Minibinder design against a Dabb family protein from Rikenellaceae

Target sequence: MIEPKTKFSTMIRHIVMWKFRRDLEETPQQIAQEMKSRLEALNGKIDGLLRAEVGINIKETASSFDAVLTADFPTWEAMEAYKVNPLHVVISDYCKSRRLERVDVDYEV

Starting binder sequence: SLAGMSEARIESLVDDIVDERTAELAREAEAEGSKEAYRRFFIAMEELRAELLEALLRERAQQ

All structures and binding effects described here are computed, and none has been measured.

Mutant 1. Problem: Only mutants predicted to improve binding fit the budget. Does the binder with E30Y and F42M qualify? Solution: It doesn't; predicted binding falls far below that of the start. Binder E30, in helix 1, forms salt bridges with target K19 and R22 and rests against L100. Binder F42, in helix 2, lies against target R21 and S97. The mutant cannot be placed reliably on the target, so its contacts are unknown. Tyrosine lacks the negative charge and methionine the flat ring, and either loss could matter. The start remains the best design so far.

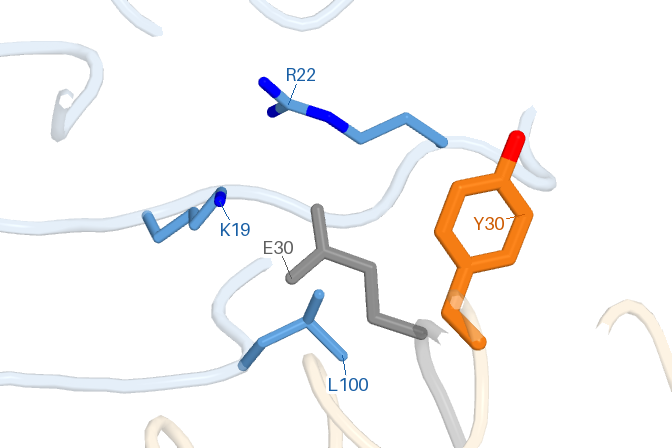
E30Y, laid onto the earlier design's pose near target K19, R22 and L100, with the old side chain gray, the new one orange and target residues blue. Throughout, dashed lines are the polar contacts of just the one model drawn; the text follows the consensus of the predictions, so the two can differ.

Mutant 2. Problem: Characterise the effect of R9Q and M45K on binding. Solution: Favourable: predicted binding improves. In helix 1, binder R9 rests on target V84, which Q9 only brushes. In helix 2, binder M45 grazes target K96, whereas K45 hydrogen bonds to the backbone of K96 and R99. This puts K45 near the positive charge of target R99, while binder R49 is no longer close to it. The backbone bonds may outweigh the repulsion, though neither replacement is tested alone. Both are carried forward.

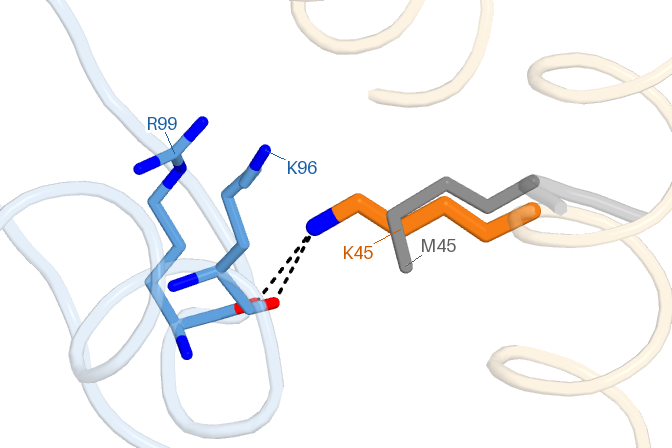
M45K with target K96 and R99.

Mutant 3. Problem: What does S12V do to binding? Solution: It strengthens predicted binding. Binder S12, in helix 1, hardly reaches K83 and V84 on a target helix, but V12 settles against K83. Valine's nonpolar branches probably suit the hydrocarbon stem of that lysine better than a small hydroxyl does. Elsewhere, binder F42 gains contact with target R99, and binder E30 loses its salt bridge to target R22. V12 joins the best design so far.

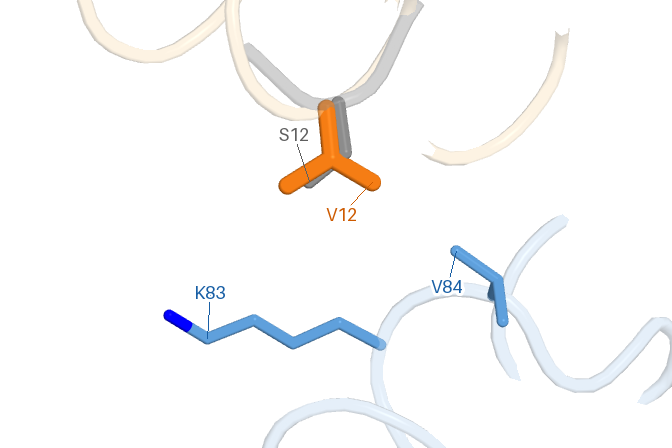
S12V with target K83 and V84.

Mutant 4. Problem: Would I regret ordering V12I with R27H? Solution: Probably; predicted binding gets much worse. Binder I12 reaches target V84 as well as K83. Further along helix 1, binder H27 still touches target E101 but trades arginine's salt bridge for a hydrogen bond. Binder Y38 and F42 lose contact with target R21 and R99 respectively, and binder K45 loses its bond to target K96. A mostly neutral histidine may be a poor partner for glutamate, or the larger isoleucine may shift the binder. Neither is kept.

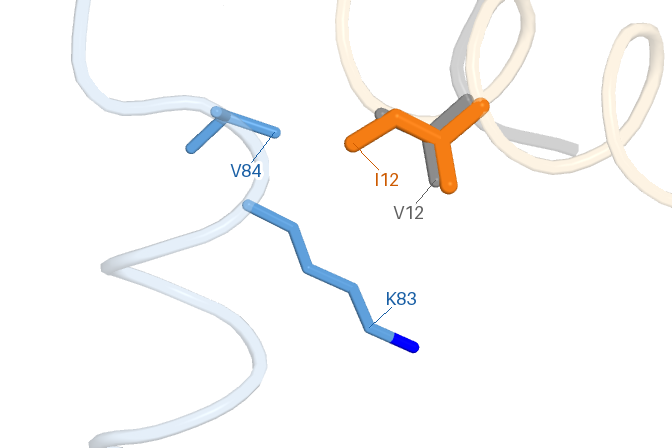
V12I with target K83 and V84.

Mutant 5. Problem: What's the verdict on A26G with A44G? Solution: Favourable, with stronger predicted binding. In helix 1, binder A26 sits against target L100, which G26 scarcely touches. Position 44, in helix 2, has no lasting target contact either way. Binder A23 now meets target E101, E30 regains its salt bridge to target R22, and F42 reaches target R98. Binder E30 also moves away from the like charge of target E101. Binder R27 and E30 lose their packing against target E101 and K19 respectively, but keep those salt bridges. Glycine usually destabilises helices, and its own contacts don't explain the gain; the binder may simply seat differently. Both replacements are carried forward.

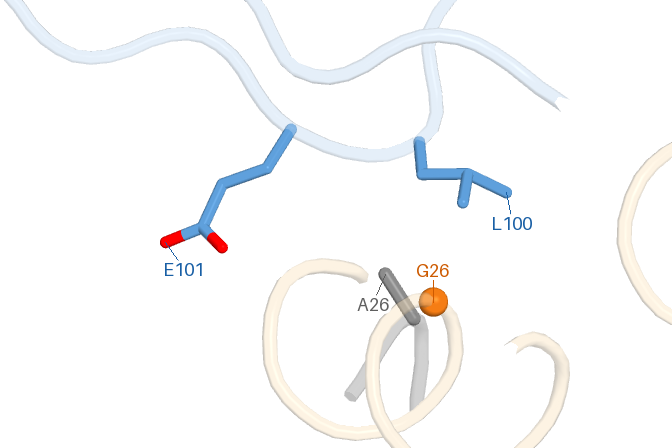
A26G with target L100 and E101.

Mutant 6. Problem: Does D15G with R27K earn a place in a budget reserved for better binders? Solution: It doesn't; predicted binding drops sharply. Binder D15, in helix 1, lies against target K96 and pairs with its charge, while G15 makes no sustained contact. Binder K27 stays positive but barely reaches target E101, perhaps because lysine is shorter than arginine. Binder F42 also loses target R98, and binder K45 its bond to target K96. With two salt bridges gone together, the cost cannot be divided between them. The best design so far stays mutant 5.

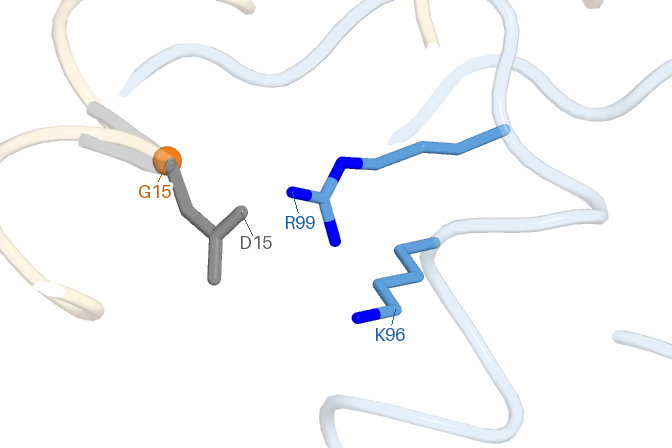
D15G with target K96 and R99.

Mutant 7. Problem: How would you characterise the effect of Y38P? Solution: Very unfavourable: predicted binding suffers greatly. Binder Y38, in helix 2, spreads across target loop residues R21, R22 and D23 and strand residue L100. With proline, the model finds no trustworthy bound arrangement. Proline cannot cover that surface and lacks the backbone NH that helices use for hydrogen bonding, so both packing and fold may suffer. Y38 stays.

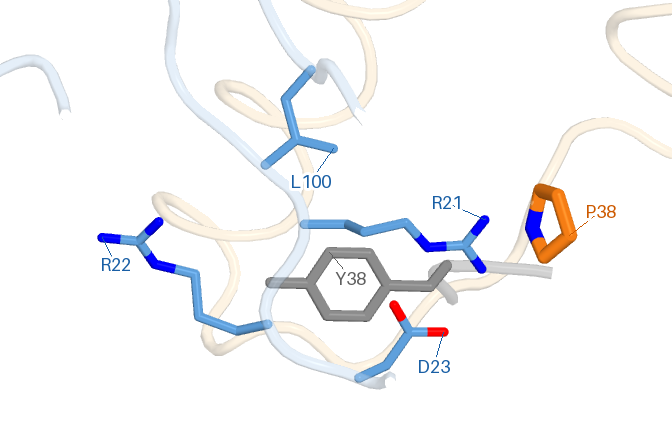
Y38P, laid onto the earlier design's pose, with target R21, R22, D23 and L100.

Mutant 8. Problem: What do D19Q and Y38E do to binding? Solution: They greatly weaken predicted binding, leaving no dependable model of the complex. Binder D19, in helix 1, forms a salt bridge with target R99 and rests on R102; glutamine removes its charge. Glutamate at binder position 38 might seem to suit target R21 and R22, but it gives up the ring and brings negative charge to a site that includes D23 and nonpolar L100. Either replacement could be responsible, and both are dropped.

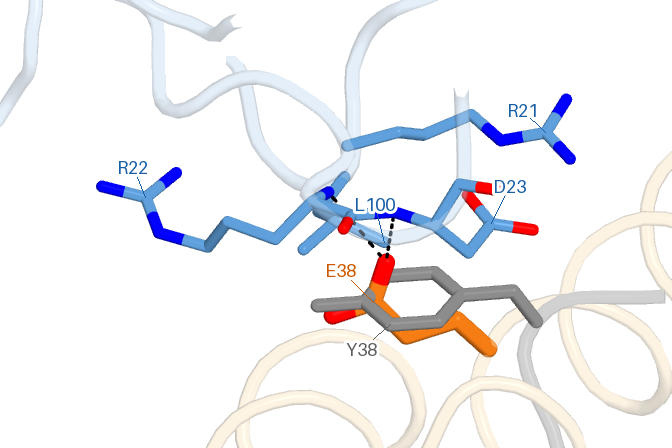
Y38E with target R21, R22, D23 and L100.

Mutant 9. Problem: Is A23R with Y38Q an order I'd regret? Solution: Probably; binding is predicted to get worse. In helix 1, binder R23 keeps alanine's contact with target E101, adding a salt bridge to it and a hydrogen bond to the backbone of R102. Binder Q38 loses target R21, still touches R22, D23 and L100, and bonds to the R22 backbone. Binder R27, E30 and K35 gain packing against target E101, K19 and D23 respectively. These gains don't explain the decline, though polar bonds may compensate poorly for a broad aromatic face. Neither replacement is kept.

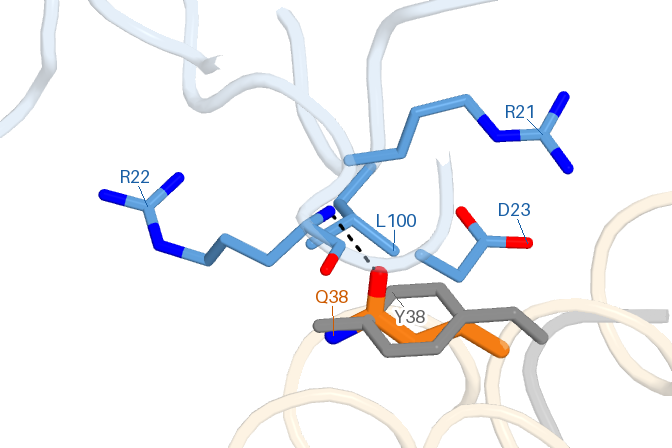
Y38Q with target R21, R22, D23 and L100.

Mutant 10. Problem: What's the verdict on E30I with F42Y? Solution: Unfavourable, with much weaker predicted binding. Binder I30 touches target K19 and L100 but cannot form glutamate's salt bridges to K19 and R22. Binder F42 nestles among target R21, S97, R98, R99 and L100, whereas Y42 retains only R21. The added hydroxyl may displace the ring, but the missing charge at position 30 could also account for the result. The best design so far is unchanged.

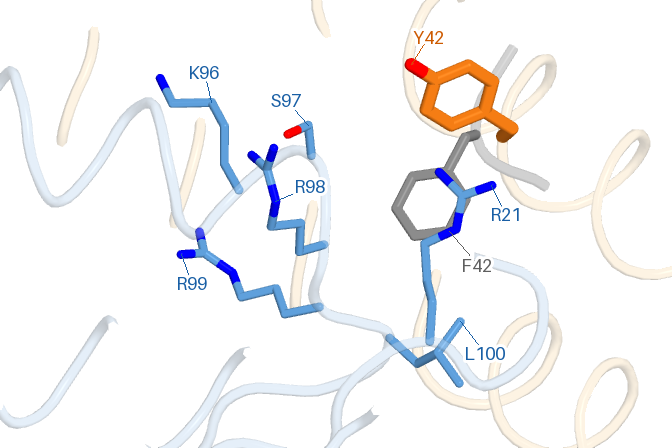
F42Y with target R21, K96, S97, R98, R99 and L100.

Mutant 11. Problem: With funds only for improved binders, does D15H qualify? Solution: It doesn't; predicted binding goes down steeply. Binder H15 still lies against target K96, but the salt bridge is gone, and binder F42 loses contact with target R98 and R99. Since this replacement comes alone, it suggests that touching K96 is not enough and that negative charge matters here, consistent with mutant 6. D15 stays.

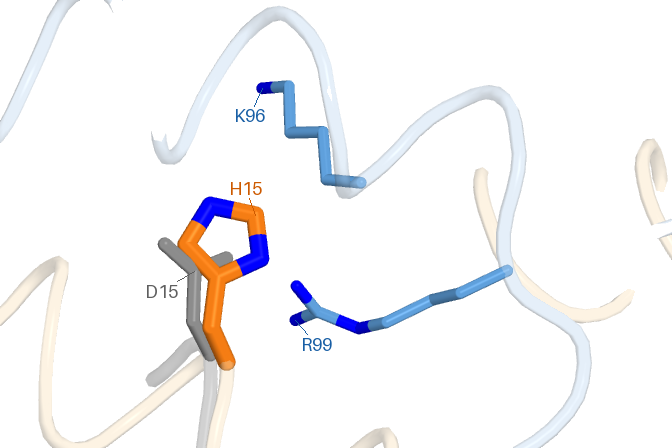
D15H with target K96 and R99.

Mutant 12. Problem: Characterise the effect of R27K with K45Q. Solution: Strongly unfavourable: predicted binding is far weaker. Binder K27 again fails to form a salt bridge with target E101. Binder Q45 removes the like charge near target R99, but only skims K96 and R99, without lysine's backbone bonds. Binder F42 loses target R21, R98 and R99, while binder Y38 gains a bond to the target R22 backbone. R27K, shared with mutant 6, is a plausible cause but is never isolated. Both replacements are discarded.

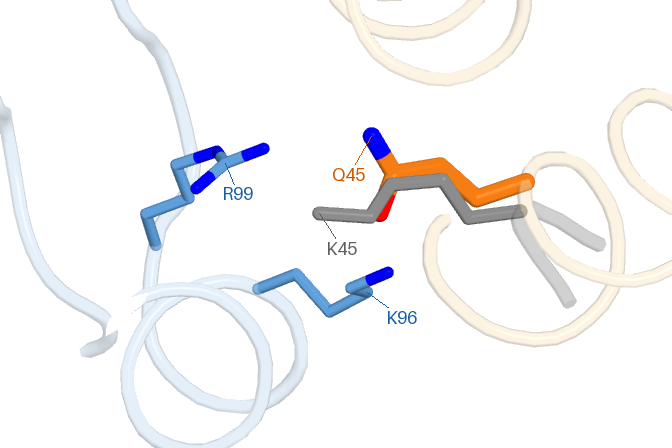
K45Q with target K96 and R99.

Mutant 13. Problem: What does D16Q do to binding? Solution: Nothing notable; predicted binding holds about steady. Binder D16, in helix 1, forms a salt bridge with target R102, whereas Q16 has no persistent target contact. Binder Y38 gains a hydrogen bond to the target R22 backbone. This salt bridge appears more dispensable than that of neighbouring D15, or the new bond offsets its loss. The best design so far keeps D16.

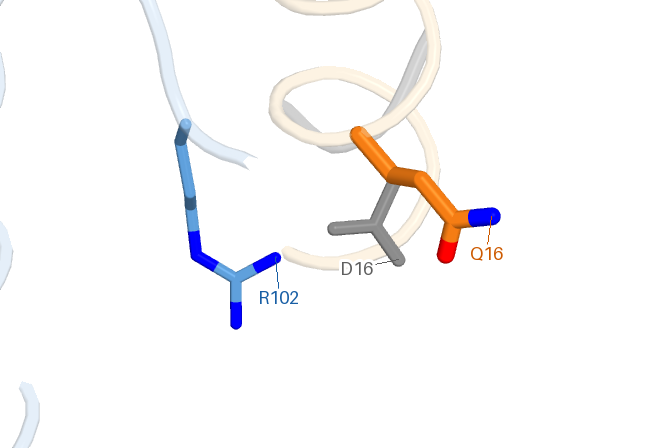
D16Q with target R102.

Mutant 14. Problem: Would ordering R27Y with K45H be cause for regret? Solution: Probably; predicted binding is far worse, and no bound position can be assigned with confidence. Tyrosine cannot reproduce the salt bridge from binder R27 to target E101. Histidine is shorter than binder K45 and may not reach the backbone of target K96 and R99. Both explanations are inferences from the old contacts, and neither replacement is kept.

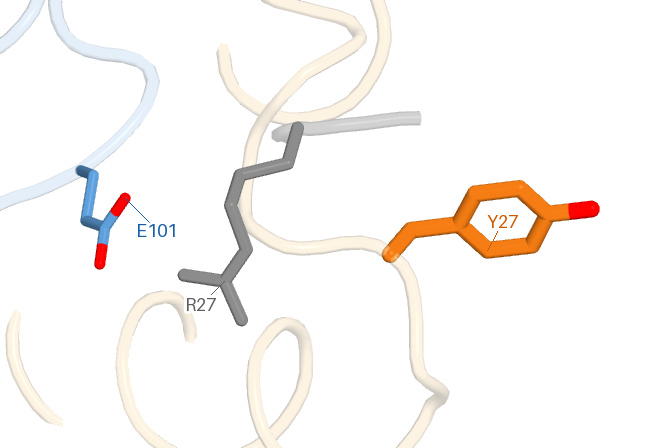
R27Y, laid onto the earlier design's pose, with target E101.

Mutant 15. Problem: What's the verdict on R27P? Solution: Unfavourable, with weaker predicted binding. Binder P27 touches target E101 but has no charge to pair with it. Binder A23 loses contact with E101, binder D16 loses its salt bridge to target R102, and binder E30 comes near the like charge of E101. Proline may distort helix 1, but the missing salt bridge is a likely contributor, since no substitute tried at position 27 is seen to form it. R27 stays.

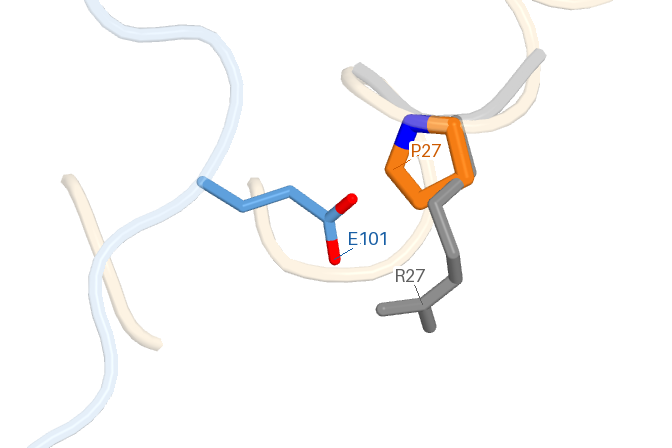
R27P with target E101.

Mutant 16. Problem: If the budget covers only gains in binding, does F42E with K45V qualify? Solution: It doesn't; predicted binding is essentially flat. Binder E42 exchanges phenylalanine's broad packing for a salt bridge with target R21. Binder V45 has no regular target contact, giving up both the backbone bonds and the like charge near target R99. Binder Y38 gains a bond to the target R22 backbone. Better charge matching on this positive surface may balance the lost contacts, so F42 and K45 appear replaceable, at least together. Neither replacement is carried forward.

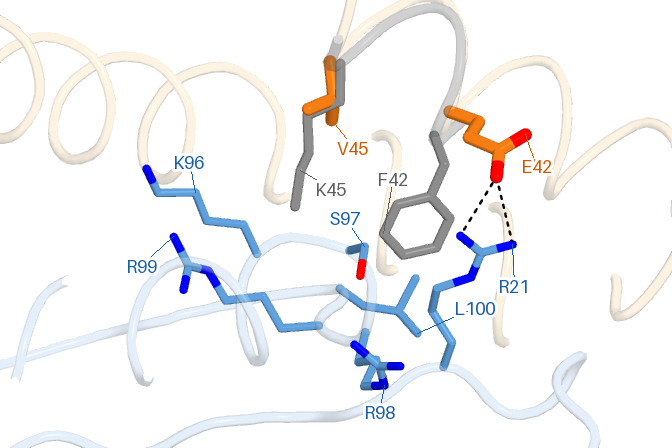
F42E and K45V with target R21, K96, S97, R98, R99 and L100.

The best design overall is mutant 5, carrying R9Q, S12V, A26G, A44G and M45K. Its interface is modelled with confidence, and its predicted binding is far better than that of the start.

Final binder sequence: SLAGMSEAQIEVLVDDIVDERTAELGREAEAEGSKEAYRRFFIGKEELRAELLEALLRERAQQ

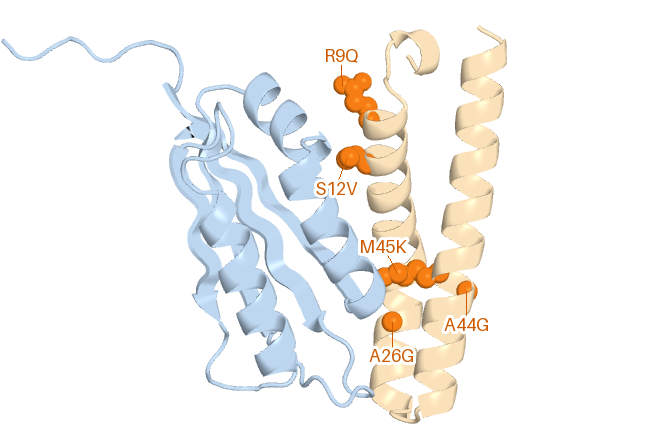
The whole final complex, with the target pale blue, the binder pale orange and side chains that differ from the start as orange spheres.

On binder helix 1, the predictions favour charges that complement the target. The clearest case is aspartate at 15, facing target K96. Arginine at 27 suits target E101, and every mutant that replaces it fares worse, even with lysine. Acids at 19, facing target R99, and at 30, facing target K19 and R22, also look worth keeping, though each is changed only alongside another position. The charge at 16 matters less. Valine is favoured over serine at 12, against target K83, and glycines at 26 and 44 help as a pair.

On helix 2, the predictions favour tyrosine at 38, covering target R21 to D23 and L100, a leucine that binder F41 also touches. Phenylalanine at 42 packs broadly while lysine at 45 bonds to the target backbone, although glutamate with valine does about as well. They argue against proline at 27 or 38, against removing the charge at 15 or 27, and against assuming that extra contacts mean a better binder.